Substitutions in a nanobody directed at a DUF2007 domain

A threonine on a β-strand, offering both its side chain and its backbone to a partner, marks the site considered here on a DUF2007 domain-containing protein from Acidobacteriota. The binder is a 121-residue nanobody. Nothing is measured in the laboratory: all structures and outcomes are computed predictions.

Target sequence: MKSLDLIAVSTFRSTADARMAKGILDEAGIESMIRSDNAGGMYPAIAGADLLVRAEDGERAAHALQRRHHRSQRQ

Starting nanobody: QWQLVESGGGLVQAGGSLRLSCTASGFDIRIYEMGWYRQTAGNEREWVAFIDIASGTHYADSVEGRFTISRDNAKNTVYLQMNSLKPEDTAVYYCAAIRRTFRAGDVEEYWGQGTPVTVSS

Co-folded model of the target and the binder:
């Protein structure tokens, strides 16, 4: 409903890794935000840095992050 | 109505393997973080593994290298492959589906009823 309905598309153990992933979404034209504070403390598995996207962008963002595995293999 | 159903638990000897499955009905796991938790008698439920919406995987230190979480969104199912099992892995294993929405203020969480795993020495 609202543009503030954000979901965590991927979680990282460090902010640096989250920033690298955000760069991939930036290149794909997908608006994203990193949240590194306690995300409400509901589940221990959620600790760390979350990469957030609009809910409607979730699948597109997931695919963009998955494609990264092939991009740098050739060197 | 939503439901998560775990299966694949049982009795296995130390060093053995089991594969747990968790199938969802009533909602689409494609947009959920999916996790496995376990609980032994008299203790708090312990996080084991989770897989994020982009299929990134995360593990508790005690199981990393031995357990593998995966998802098959087309089958609405999440798996936990447990290798090199130890007696301390004995527990009831629970599947969970979590959707965190920020600024909207809600966490949706769904839990299965659990599947017991016993690892004998």

Numbering is sequential along each chain and follows no antibody scheme. Each step substitutes nanobody residues in the baseline, the best design so far. Target residues are marked as such.

Step 1 is E33F+R100L+R103G. E33 grazes target A8 and T11, R100 forms a salt bridge with target D50, and R103 rests on target L4. Against the baseline, predicted binding is at a large disadvantage. No reliable complex emerges, possibly because leucine cannot replace the charge pair, although no substitution is isolated.

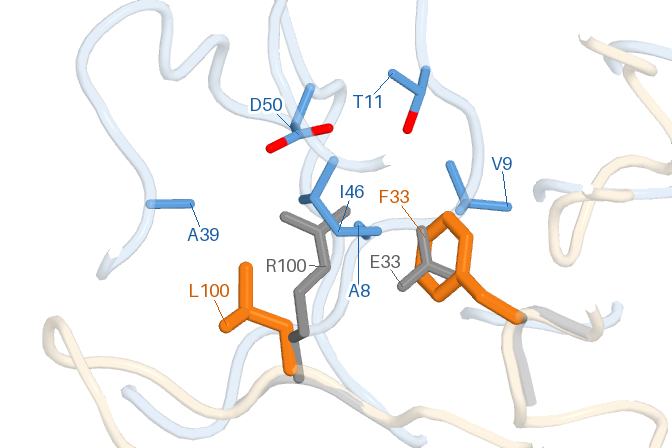
R100L and E33F overlaid on the baseline pose near target A8, T11 and D50, with old side chains gray, new ones orange and target residues blue. In every panel, a dashed line is a polar contact in that particular model; some don't hold up in repeat predictions, and the text doesn't count them.

Step 2 is D52W+R99Q+R100F. D52 in CDR2 hydrogen-bonds to target S10 and the T11 backbone, R99 skims target I7 and A55, and R100 pairs with target D50. In essence, the set pushes predicted binding sharply downward. The nanobody's placement becomes uncertain; bulky aromatics may fit these polar contacts poorly.

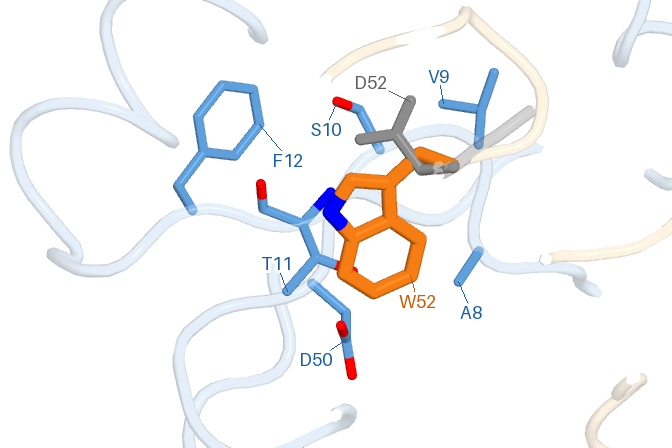
D52W overlaid on the baseline pose near target S10 and T11.

Step 3 is I31L+E33Y+T101S. I31 has no stable contact, E33 grazes target A8 and T11, and T101 brushes target D5 to I7. In this model, the set appears to leave the nanobody better at binding, and it becomes the baseline. L31 meets target G58 and E59, Y33 lies along target A8 to T11 with hydrogen bonds to S10 and T11, and R100 gains a backbone bond with target A8. Broader coverage of strand and helix may explain the gain.

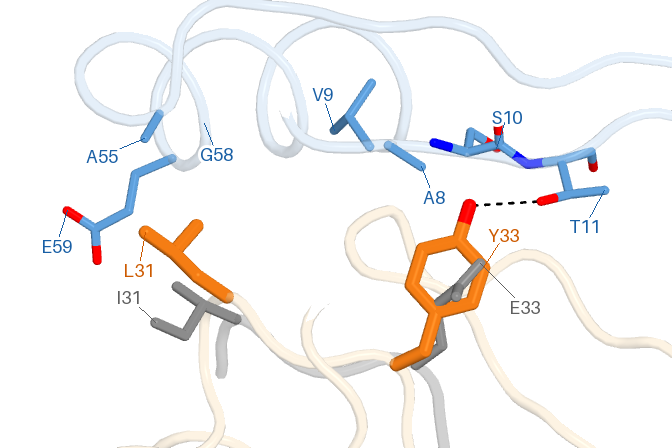
E33Y and I31L with target A8 to T11, G58 and E59.

Step 4 is I53P+S55T+R100Y. I53 pairs backbones with target V9, S55 brushes target Q66, and R100 engages target A8, Y43 and D50. The variant is predicted to bind far less avidly than the baseline. It cannot be placed reliably. Proline, lacking an amide hydrogen, may disrupt the backbone pairing, while tyrosine forfeits the salt bridge.

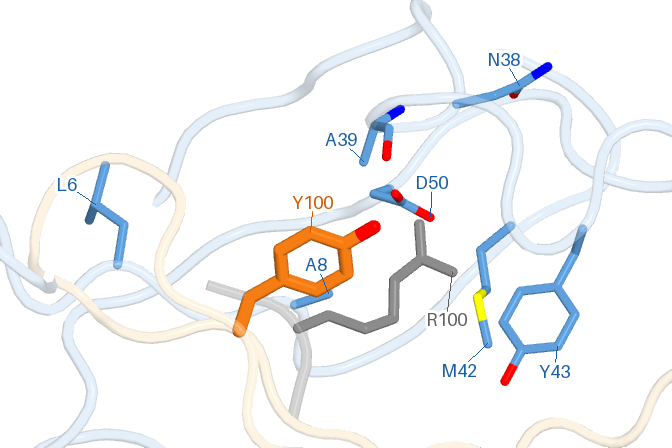
R100Y overlaid on the baseline pose near target A8, Y43 and D50.

Step 5 is Y33E+D106E. Y33 covers target A8 to T11, and D106 has no lasting partner. Relative to the baseline, the pair keeps predicted affinity about level, and it is not adopted. E33 hydrogen-bonds to target Y43, which may offset the lost strand contacts. The tie cautions against crediting step 3 to tyrosine alone.

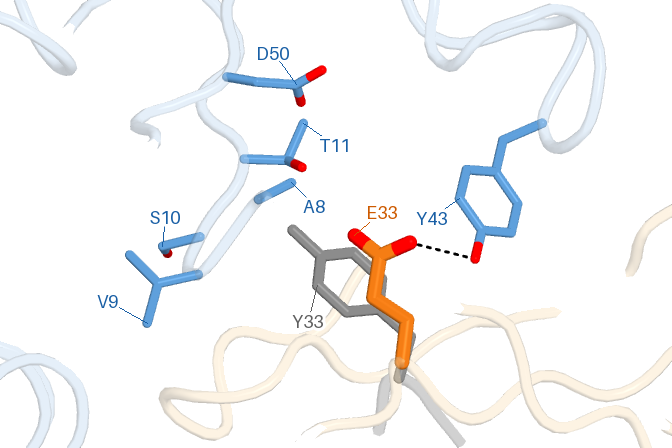
Y33E with target A8 to T11 and Y43.

Step 6 is R99L+R103Y. R99 skims target I7 and A55, and R103 skims target L4 and R35. In predicted binding, the advantage goes heavily to the baseline. Y103 settles against target L4 and L6, but R30 and L31 lose their packing on the target helix, perhaps outweighing that gain.

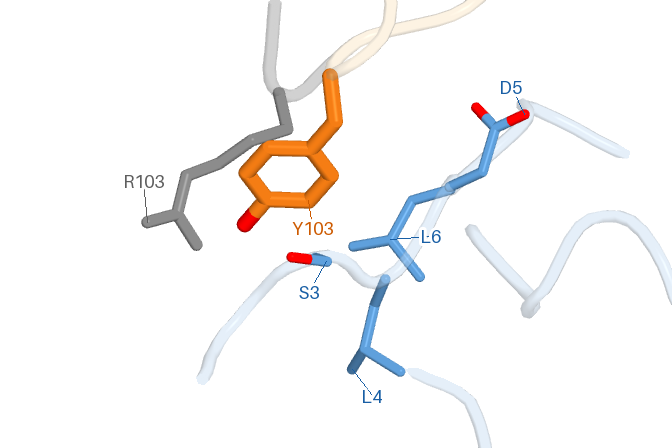
R103Y with target S3 to L6.

Step 7 is D52F+I53Q. D52 bonds to target S10 and T11, and I53 to target V9. Overall, the pair drives computed binding steeply downward. No dependable arrangement is found, plausibly because phenylalanine cannot supply the aspartate's hydrogen bonds.

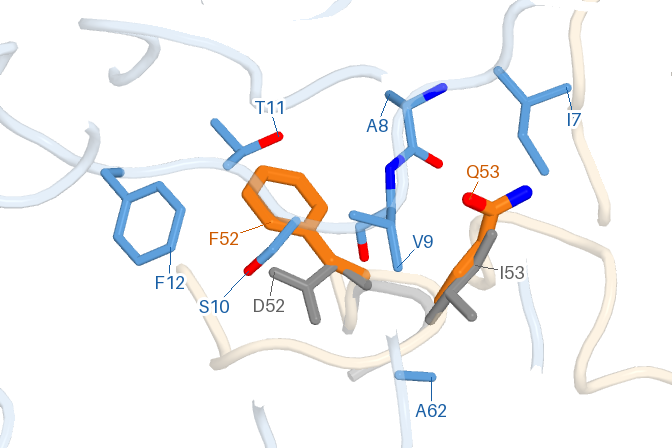
D52F and I53Q overlaid on the baseline pose near target V9 to T11.

Step 8 is D52N+H58Y. Both original residues bond to the target T11 backbone; D52 also engages target S10, and H58 target I46. In this model, the pair appears to leave the nanobody much worse at binding. Its position is unresolved. Asparagine preserves size, so the lost charge or the larger ring at 58 may be responsible.

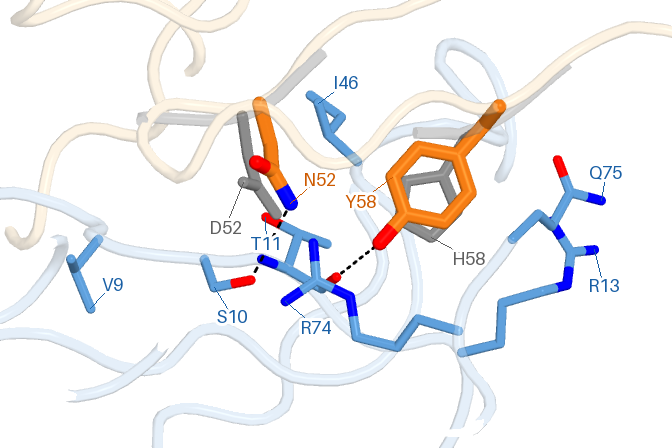
D52N and H58Y with target S10, T11 and I46.

Step 9 is L31W+A54R+R103G. L31 contacts target G58 and E59, A54 bonds to target V9 and nestles against A62 and L65, and R103 skims target L4 and R35. The variant is expected to bind much less avidly than the baseline. No trustworthy complex forms; arginine may be too large for the space between strand and helix.

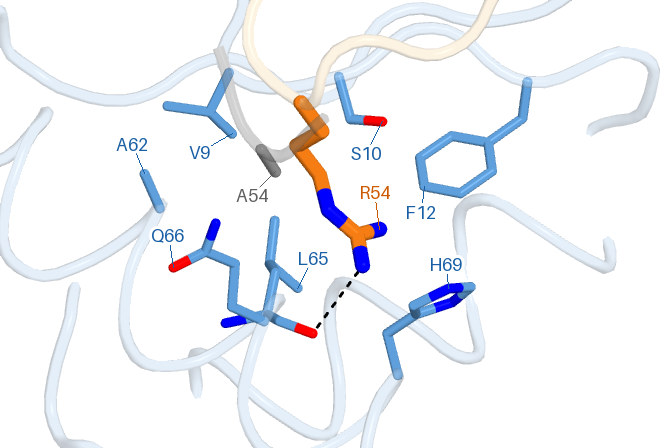
A54R with target V9, A62, L65 and Q66.

Step 10 is D52E+S101M+F102I. D52 holds target S10 and T11, S101 grazes target L6, and F102 contacts target L6, R35 and L52. Relative to the baseline, the set greatly lowers predicted affinity. E52 keeps the aspartate's contacts, but backbone bonds from positions 100 and 102 to target A8 and L6 disappear, suggesting that CDR3 loosens from the strand.

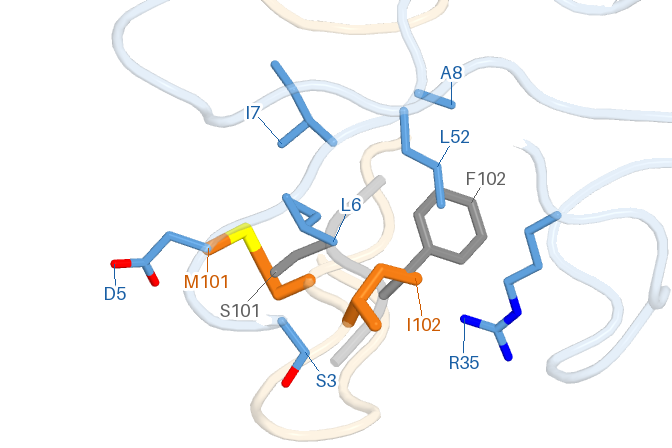
F102I and S101M with target L6, R35 and L52.

Step 11 is Y33N+D106E. Y33 spans target A8 to T11, while D106 has no steady partner. The predicted binding comparison favors the baseline. N33 bonds to the target A8 backbone, but R100 loses its own bond there, and L31 and F50 lose packing. Since step 5 shares D106E, asparagine appears less suitable here than glutamate.

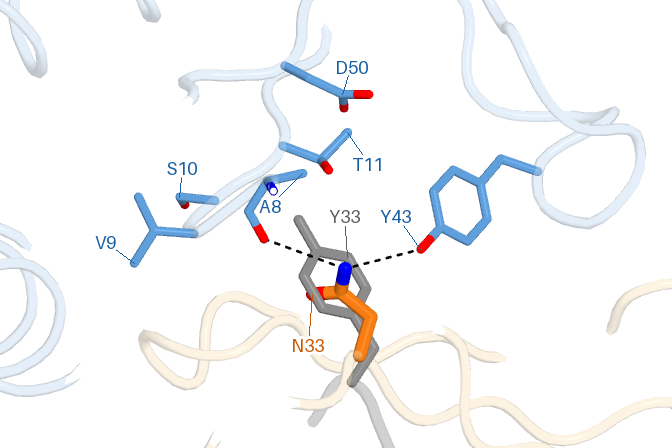
Y33N with target A8 to T11.

Step 12 is R30L+F102L. R30 forms a salt bridge with target E59, and F102 contacts target L6, R35 and L52. In essence, the pair pushes predicted binding upward, and it is carried forward. L30 still leans on target E59, so that salt bridge seems dispensable. L102 keeps the backbone bond to target L6 and fits against target L6 and L52, possibly a better hydrophobic match.

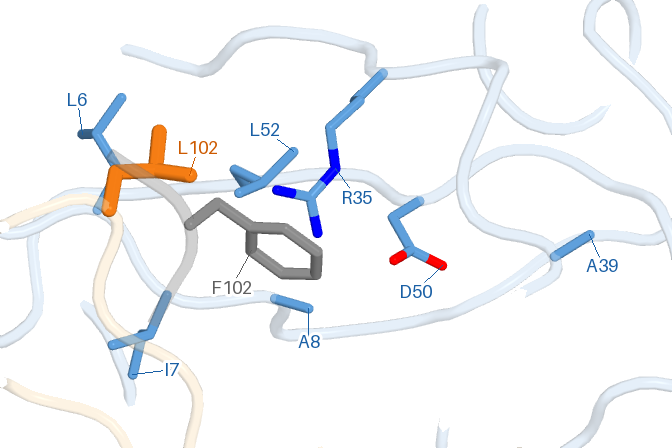
F102L with target L6, R35 and L52.

Step 13 is L31N+I98L. L31 rests on target I7 and G58, and I98 on target M42. In this model, the pair appears to leave the nanobody worse at binding. L98 additionally reaches target Y43, but N31 holds no stable contact, suggesting that position 31 benefits from a nonpolar side chain.

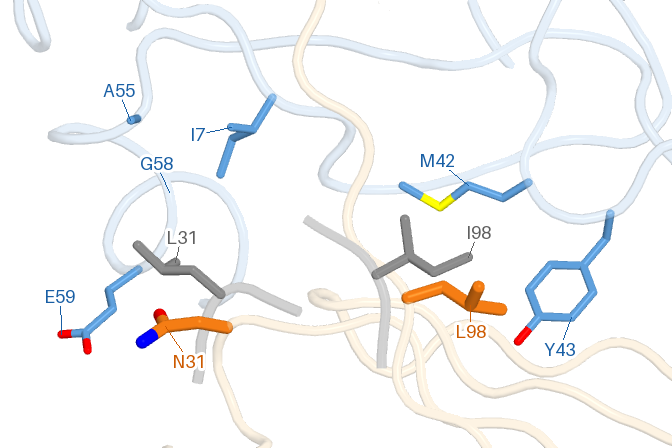
L31N and I98L with target I7, M42, Y43 and G58.

Step 14 is F50M+S55G+R100G. F50 contacts target T11 and Y43, S55 bonds to target Q66, and R100 now sits near the like-charged target R35. The variant is predicted to bind less avidly than the baseline. M50 meets target I46 instead, and hydrogen bonds to target Q66 and L6 vanish. The glycines may make both loops too flexible.

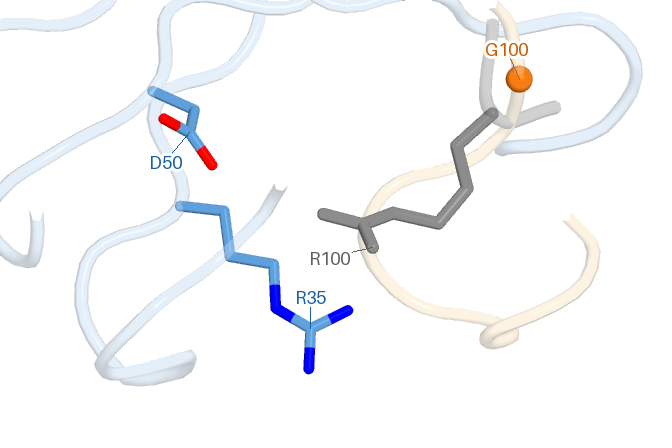
R100G with target R35 and D50.

Step 15 is L31Q+Y33H+D52A. L31 touches target I7 and G58, while Y33 and D52 both bond to target S10 and T11. Relative to the baseline, the set sharply lowers computed affinity. No credible placement results, perhaps because neighboring holds on the strand weaken together.

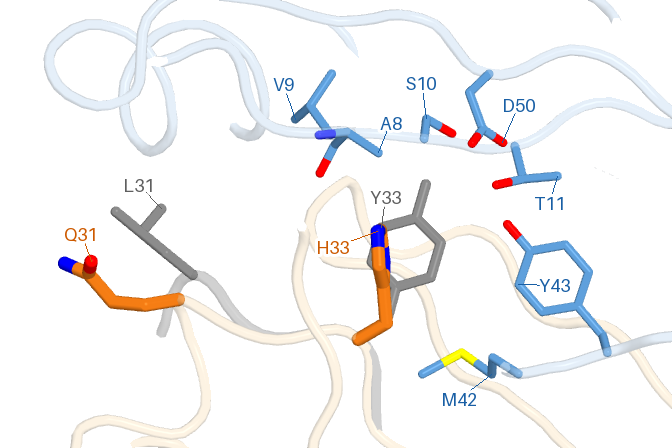
Y33H and L31Q overlaid on the baseline pose near target A8 to T11 and Y43.

Step 16 is I29F+R103S+D106G. R103 rests on target L4; the others lack stable contacts. Against the baseline, the predicted binding advantage goes to the variant, which replaces it. S103 hydrogen-bonds to target D5 and the L4 backbone, R100 gains a salt bridge with target D37, and V107 reaches target M42. CDR3 may be seated better, and F29 and G106, still without partners, could contribute indirectly.

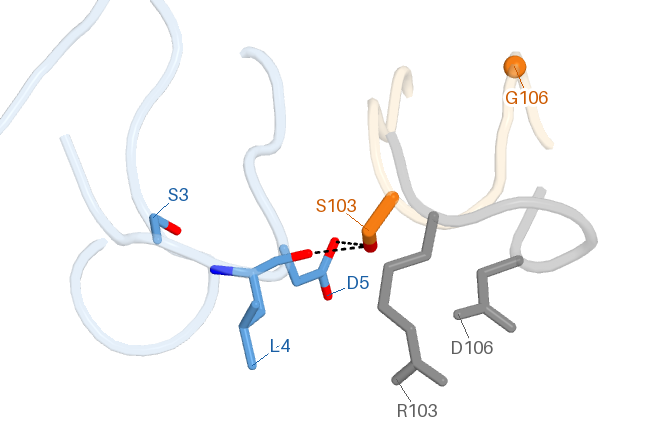
R103S and D106G with target S3, L4 and D5.

Step 17 is L30K+Y33L. L30 leans on target E59, and Y33 covers target A8 to T11 and Y43. Overall, the pair sends predicted binding far downward. K30 retains its contact, but L33 touches only target Y43. Leucine's inability to form side-chain hydrogen bonds is a plausible cause, though lysine may contribute.

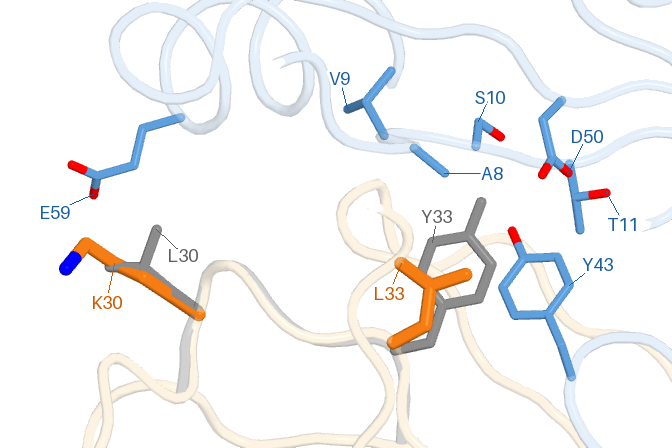
Y33L and L30K with target A8 to T11, Y43 and E59.

The best design combines steps 3, 12 and 16, giving I29F+R30L+I31L+E33Y+T101S+F102L+R103S+D106G. It is predicted to bind far better than the starting nanobody, with moderate confidence in the modelled interface.

Final nanobody: QWQLVESGGGLVQAGGSLRLSCTASGFDFLLYYMGWYRQTAGNEREWVAFIDIASGTHYADSVEGRFTISRDNAKNTVYLQMNSLKPEDTAVYYCAAIRRSLSAGGVEEYWGQGTPVTVSS

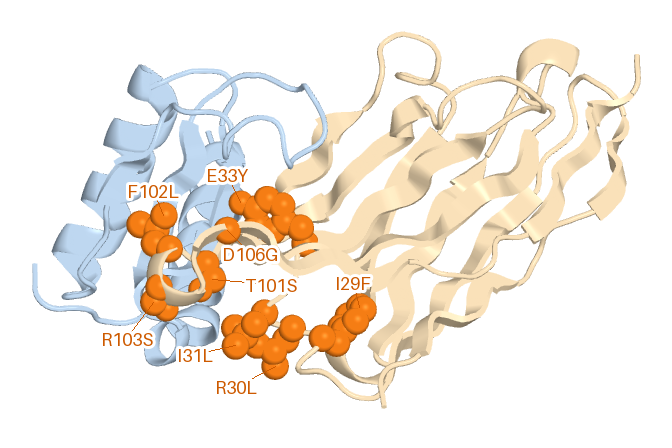
The final complex, with the target pale blue, the nanobody pale orange and side chains that differ from the start as orange spheres.

The predictions favor a binder that follows the target strand from L6 to T11, with backbone bonds from I53 and A54 to target V9, R100 to target A8, and L102 to target L6. They favor aspartate at 52 for target S10 and T11, a small residue at 54 against the helix, and arginine at 100 for target D37 and D50. Tyrosine at 33 covers the strand broadly, although glutamate fares comparably in one setting. Around this core, they favor leucines at 30, 31 and 102 for packing and serine at 103 for hydrogen bonding.

The predictions disfavor every variant that replaces D52 or R100, as well as those with proline at 53, bulk at 54, polar residues at 31, or asparagine or leucine at 33. Because the substitutions always come in groups, these preferences at individual positions remain inferences.